Editing a minibinder against an IS200-like transposase domain

The target was a transposase IS200-like domain-containing protein from the Terrabacteria group: MEDYRRNPHSVTLLNYHFVWCPKRRKAVLKGDIKLRAQSIIFDLSKENNWRLVATRSLRENALEIMPDHIHLFLESDPSYSPTTIIKRIKGRLSHHLRKEFPELLKLPTLWTPSYFCSTAGNASTETIKKYIENQTNK

The starting design was a 75-residue minibinder: MIEKKVVLDNGTIATLLKDKDGTVYIVSDKEPKYIQPNFDGDEEEFEIFKKAIIKEFGLSENEFPLFKALREMYQ

The predicted pose of the binder on its target:
């Protein structure tokens, strides 16, 4: 039984590292497209109370947009699954970018369906297995 | 659920899991505890995720049993 229900005012933030790519890993995220993608991600993070948090490994920013992939480091309330977060980001980006930059319509979709997600924490392997099992049952 | 264990170059034991939907996870007792590389067979995308995994676990860029096992999990 989760202790979260016994202390409803206690919130544990999760730190996610996301990486995802344009379809076919095309190097399209540059110039005005890059700047607009950055703006959209910042706006969406404010809407969802996600905190963009620079990594301790470095001089890396919380959001790094390379021409053919994006790195995003983000703190979120545990009620947001990684799937929910990335789906909202990809959807919002695709909607606005394909509308505003017709050259992106040459791709069948803007993004691949895949993503990389890493989270930091000190949970046992057994706890994480239960977490994964609960996600697949929903 | 398919499960496979791999010993990383830094001595960490990583558990690879594949759920019934085909999603693959890397779980370890050290940092990072939970990595979800959600790869769907695109080799160019896998190279990006491979670099991210190397960075997250602090591994060298040489061939590792981890990446062989990951490829097997996706087959």
């Amino acid at each position: 039984m989760e202790d979260y229900r016994r202390n409803p005012h206690s919130v544990t933030l999760l730190n996610y590292h996301f990486v995802w790519c344009p379809k076919r890993r095309k190097a399209v995220l540059k110039g005005d497209i890059k700047l607009r993608a950055q703006s959209i991600i910042f706006d969406l993070s404010k809407e969802n109370n996600w905190r963009l948090v620079a990594t301790r490994s470095l001089r890396e920013n919380a959001l790094e947009i390379m021409p053919d992939h994006i790195h995003l480091f983000l703190e979120s309330d545990p009620s947001y699954s990684p799937t929910t977060i990335i789906k909202r980001i990809k959807g919002r980006l695709s909607h606005h970018l394909r509308k505003e930059f017709p050259e992106l319509l040459k791709l069948p979709t803007l993004w691949t369906p895949s993503y990389f997600c890493s989270t930091a924490g000190n949970a046992s392997t057994e706890t994480i297995k239960k977490y994964i099992e609960n996600q697949t049952n929903k | 659920m398919i499960e496979k264990k791999v010993v990383l170059d830094n001595g960490t034991i990583a558990t690879l899991l594949k759920d019934k939907d085909g999603t693959v996870y890397i779980v370890s007792d050290k940092e990072p505890k939970y990595i979800q590389p959600n790869f769907d067979g695109d080799e160019e995308e896998f190279e990006i995720f491979k670099k991210a995994i190397i960075k997250e676990f602090g591994l060298s860029e040489n061939e590792f049993p981890l990446f062989k096992a990951l490829r097997e999990m996706y087959q």

The site had three main parts. The binder's fourth strand paired with the target strand running from F116 to A120. Its helix lay across target F116 and reached C21, R25 and H69. Its first three strands covered the target helix carrying T125, I128, K129 and I132.

All structures and binding effects here are model predictions, not experimental findings. Each variant carried edits to the binder and was compared with the template, the best design up to that point.

E31D, E45F and E47L were expected to lower affinity sharply, and the model could not place the variant reliably. Binder E31 and E47 had only grazed the target, but E45 had hydrogen-bonded to target T112 and S114. A phenylalanine side chain cannot make those bonds, which makes E45F the likeliest culprit.

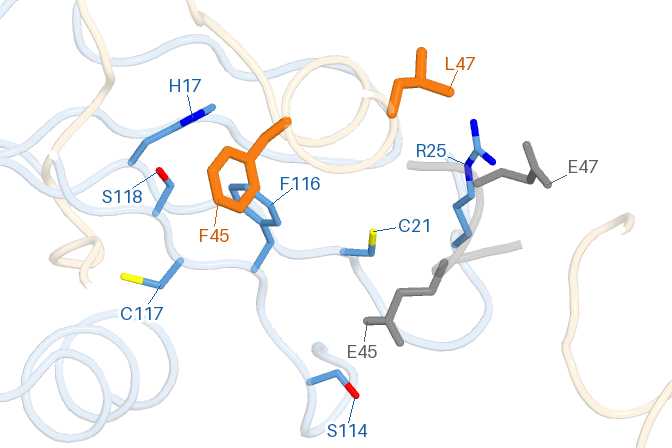
E45F and E47L overlaid on the template's pose near target C21, R25 and S114, with old side chains gray, new ones orange and target residues blue. Each close-up shows one of several predicted models, with close polar atoms joined by dashes; only those that persist from model to model count as bonds in the text.

For E31A, K33N and I48A, predicted binding was lower, again without a dependable pose. Binder E31 and K33 were peripheral, whereas I48 had nestled against target C21, R25 and H69. Alanine may have left that space underfilled.

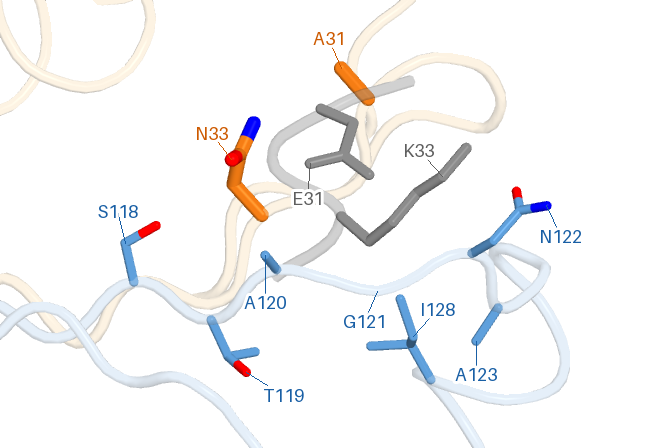
K33N and E31A overlaid on the template's pose near target T119, A120 and G121.

Probably, P32D and K55L left the binder holding the target more tightly, and this variant became the template. Proline has no backbone NH to donate, and P32 had merely brushed target T119. D32 made a backbone hydrogen bond with target G121 and also bonded to the backbone of N122 and A123, plausibly securing the end of the strand pairing. Binder L55 gave up a salt bridge to target E60 for nonpolar contact with L58. Either edit could have driven the gain.

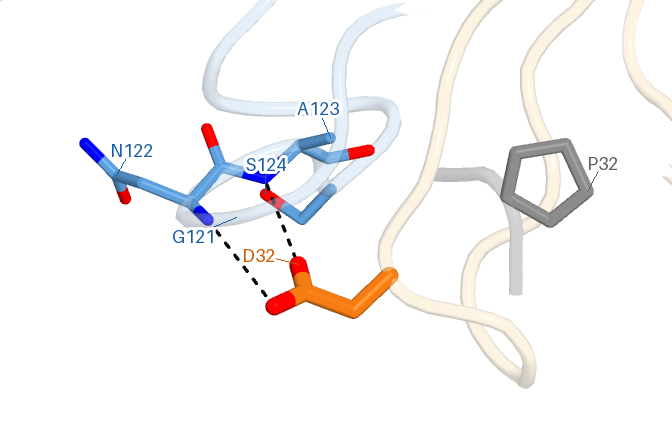
P32D beside target G121, N122 and A123, with the old binder overlaid on the new pose.

Y34W, D40Y and I48V were predicted to be favorable for binding, and all were carried forward. Binder W34 kept the tyrosine's contacts, including its backbone bond to target T119. Y40 lay against target P113 and S114 and restored a backbone bond to S114 seen in the starting design; an aromatic ring is a natural partner for proline. V48, though smaller than isoleucine, touched target C21 as well as R25 and H69.

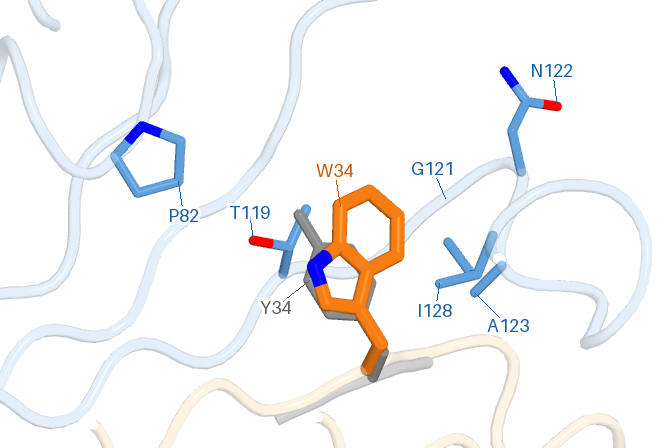
Y34W near target T119, A123 and I128.

With Y25F, Y40F and A52N, modelled binding worsened. Binder F25 added target I128 and Y131 to its contact with I132, F40 kept the tyrosine's contacts, and N52 still met target F116. A polar amide may sit poorly against that ring, and binder D29 and E56 lost touch with target S124 and H17, respectively, but the contacts gave no clear cause.

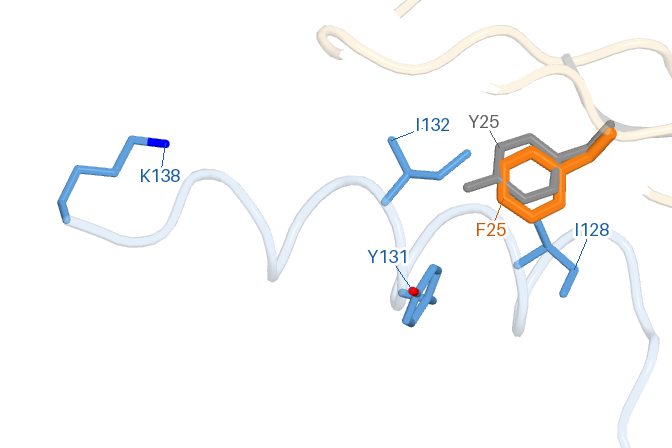
Y25F near target I128, Y131 and I132.

W34E, E45A and V48F were expected to cut affinity heavily, and no reliable complex emerged. Alanine removed the binder side chain that bonded to target T112 and S114. Phenylalanine may have crowded valine's space beside target C21 and H69, while glutamate brought a charge near target I128.

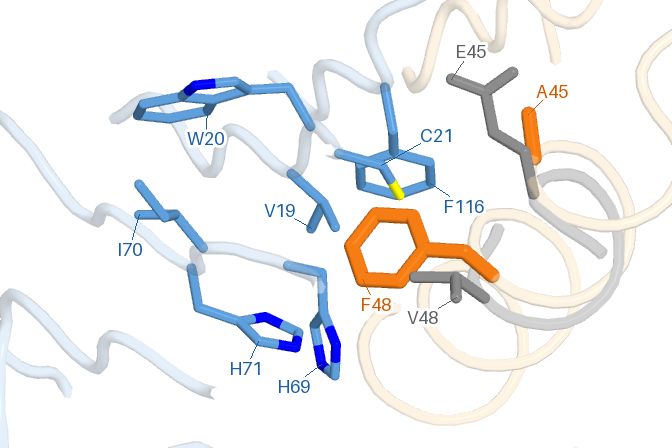
V48F and E45A overlaid on the template's pose near target V19, C21 and H69.

For Q36F and A52T, computed binding was far lower, with the pose unresolved. Binder Q36 had held target C117 through its backbone, so those contacts do not explain why a ring would be unwelcome. A52 had sat against target F116, where branched threonine may not fit.

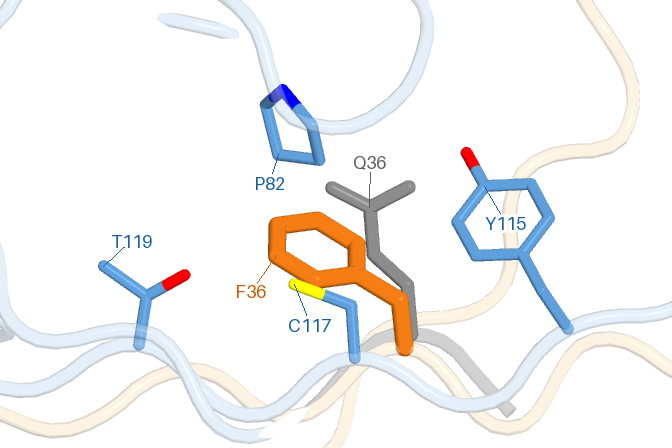
Q36F overlaid on the template's pose near target Y115, C117 and T119.

M1V and Q36E probably left the binder much less tightly bound, and the model settled on no pose. Valine shortened a binder side chain that had reached target I132. Glutamate has nearly the shape of glutamine, so if position 36 was responsible, a charge beside the paired strands may have been the problem.

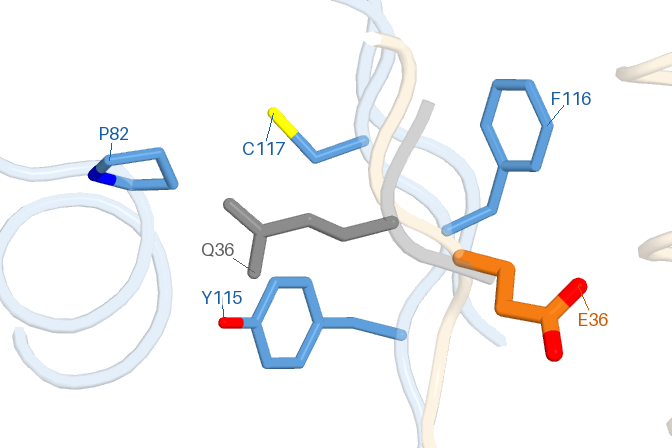
Q36E overlaid on the template's pose near target Y115, F116 and C117.

E44R and V48N were predicted to be strongly unfavorable, and the binder moved to a different pose. Binder E44 had lain against target R25 with a backbone hydrogen bond, so arginine there would set like charges together. Asparagine made the neighboring nonpolar contact at 48 polar. Both left R25, with R44 grazing target T12 and N48 meeting L14.

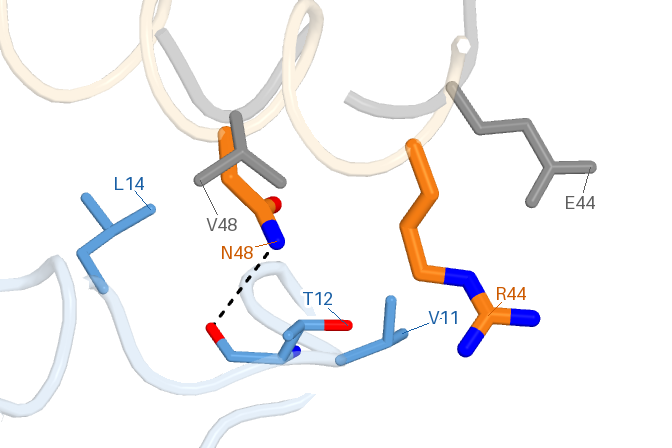
V48N and E44R near target V11, T12 and L14, with the old binder overlaid on the new pose.

With V27K and I35Q, modelled binding worsened greatly. Binder V27 had rested on target T125 and I128, but lysine only skimmed T125. Q35 bonded to target S118 while giving up the isoleucine's contact with F116, and binder D32 lost its backbone bond to target G121. New bonds to target Q135 evidently did not make up for these losses.

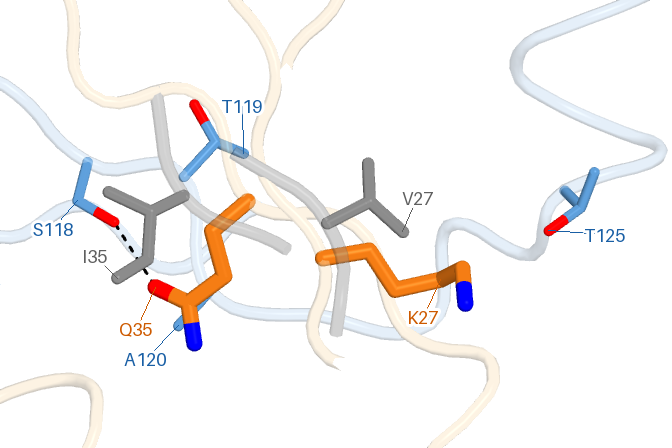
I35Q and V27K near target S118, T119 and T125, with the old binder overlaid on the new pose.

D21A and W34K were expected to raise affinity, and both entered the template. Binder position 21 had no lasting target contact before or after. K34 kept the backbone bond to target T119 and still touched I128, presumably through its hydrocarbon stem, but lost A123. The contacts do not account for the gain, though they suggest that position 34 needed no aromatic ring.

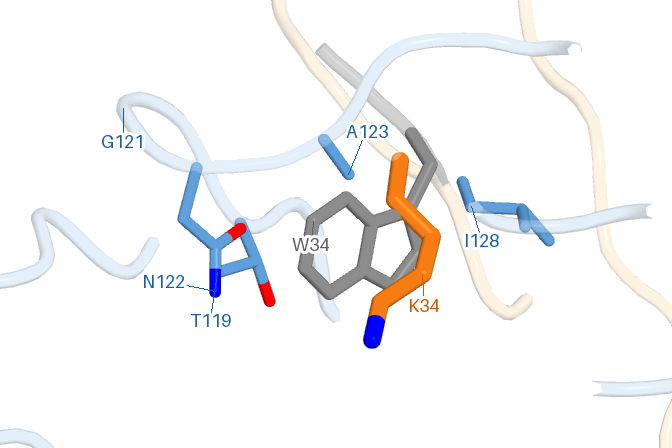
W34K near target T119, A123 and I128.

For L17V and D32N, predicted binding was much lower. Binder L17 had spanned target K129 and I132, whereas the shorter valine hardly reached I132. N32 lost the bonds to target G121 and A123 and bonded to the backbone of T125 instead. Aspartate's charge may suit the backbone NH groups of that loop better than a neutral amide does.

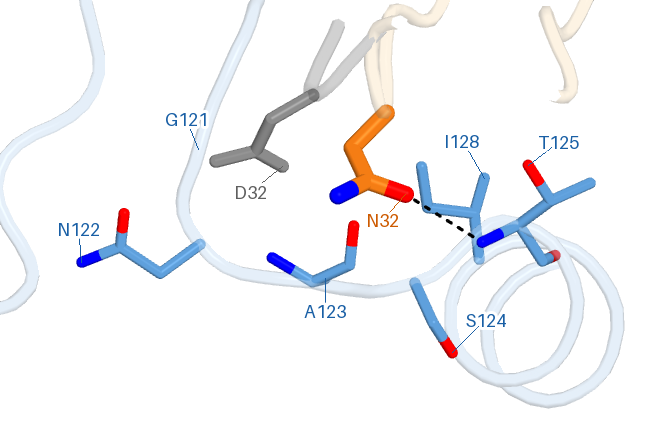
D32N near target G121, A123, S124 and T125.

Probably, E3R, N38Q and L55F left the binder gripping the target far more weakly. Binder R3 lost the glutamate's salt bridge to target K129, while Q38 kept the backbone pairing with Y115. F55 found new neighbors in target H17, F73, I128 and Y131, but binder M1, L17 and D19 all lost contacts with the target helix. The larger ring may have displaced the binder, or the charge reversal may have loosened it.

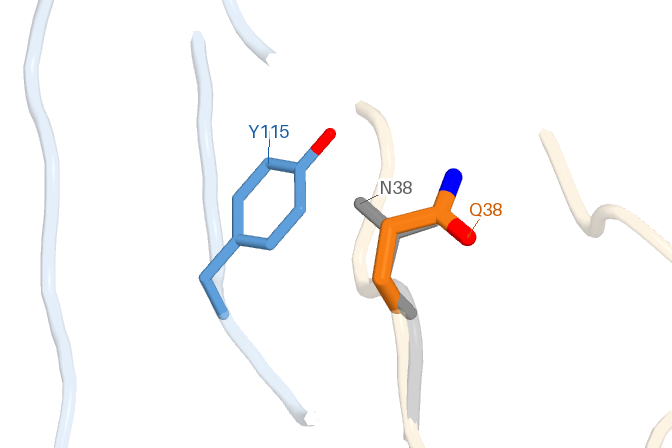
N38Q beside target Y115, with the old binder overlaid on the new pose.

M1Y, A52L and I53W were computed to be highly unfavorable for binding, with no trustworthy pose. Binder A52 and I53 had both touched target F116, and enlarging them together probably overcrowded it. Tyrosine also replaced the flexible methionine against target I132.

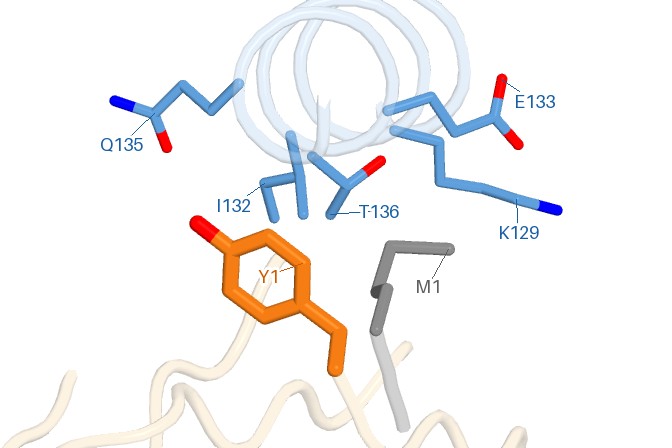
M1Y overlaid on the template's pose near target K129, I132 and T136.

With M1L, Y25F and Y40R, predicted binding worsened. Binder L1 still touched target I132, and F25 again added I128. R40 kept its backbone bond to target S114 but lost the ring's close fit against P113 and S114, and binder N38 lost its backbone pairing with target Y115. A loosened binder loop could explain the decline.

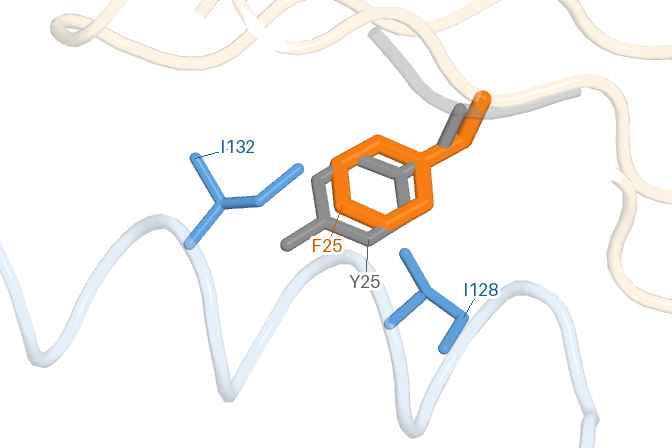
Y25F beside target I128 and I132.

Y40R and E45Q were expected to lower affinity. This time binder R40 did touch target P113, and Q45 preserved the bonds to T112 and S114 while also meeting C21. With the contacts so little changed, charge is one possible explanation, since both edits made the binder more positive near target R25.

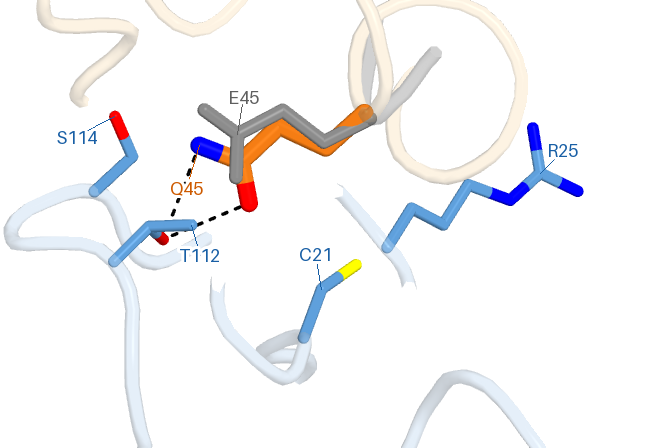
E45Q near target C21, R25, T112 and S114.

For L17V, N38S and A52L, modelled binding was far lower and the pose uncertain. Serine may have been too short to reproduce the contacts of binder N38 with target Y115. The other edits, a shorter side chain at target I132 and a bulkier one at F116, had each appeared in a much weaker variant already, though never alone.

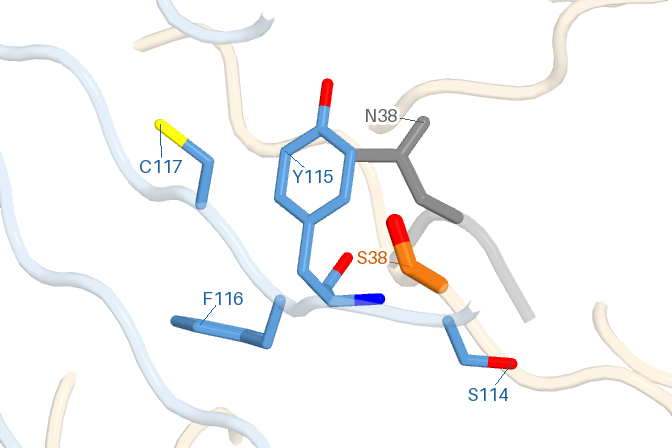
N38S overlaid on the template's pose near target S114, Y115 and F116.

I53V and F57Y probably left the binder more tightly bound, and both were kept. Binder V53 drew back to a glancing contact with target F116, and neither residue at 57 touched the target consistently. The smaller side chain may have let the helix settle, but the contacts leave the gain unexplained.

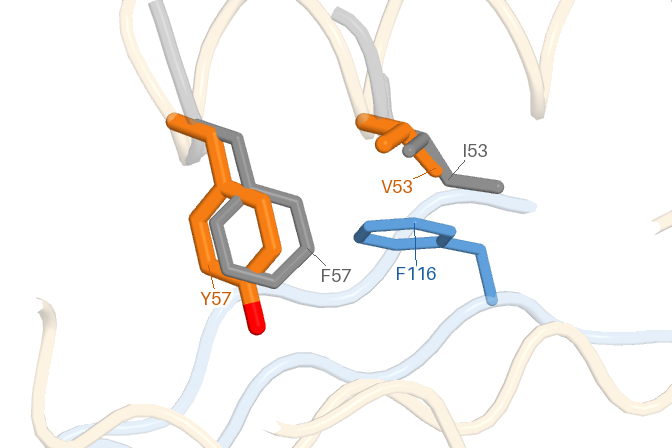
I53V and F57Y near target F116.

That variant was the best overall, with a confidently modelled interface and predicted binding far better than at the start. It carried D21A, P32D, Y34K, D40Y, I48V, I53V, K55L and F57Y.

Its sequence was: MIEKKVVLDNGTIATLLKDKAGTVYIVSDKEDKKIQPNFYGDEEEFEVFKKAVILEYGLSENEFPLFKALREMYQ

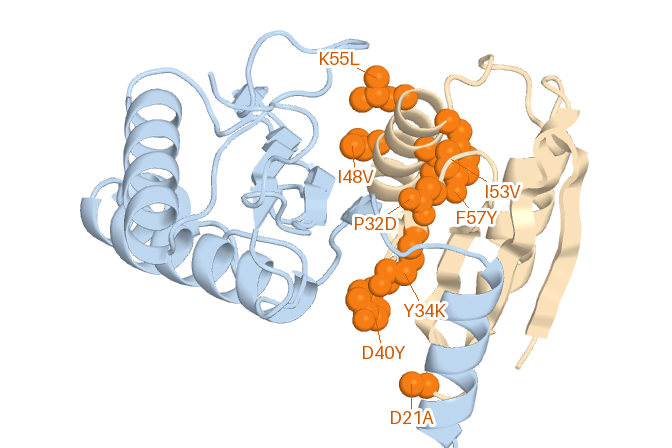
The final complex, with the target pale blue, the binder pale orange and side chains that differ from the start as orange spheres.

Because edits always came in groups, the preferences at single positions remain inferences. The predictions favored a binder whose backbone paired with target G121, T119, C117 and Y115 through positions 32, 34, 36 and 38. Aspartate suited 32, glutamine 36 and asparagine 38, while 34 accepted lysine as well as large rings. Just beyond, binder Y40 covered target P113 and E45 bonded to T112 and S114.

Around target F116, the predictions favored nonpolar binder I35 and F49 with small residues at 52 and 53, and E56 bonding to target H17 and S118. Valine at binder 48 suited the space by target C21, R25 and H69, and leucine at 55 met target L58. Along the target helix, binder M1, L17, Y25 and V27 covered I128 and I132, with E3 opposite K129.

The changes to avoid, on these predictions, were extra bulk at binder 48, 52 or 53, shorter side chains at 17 or 38, and polar replacements at 27, 35 or 48. So were the loss of the acid at 32 or 45 and new positive charge facing target R25 or K129.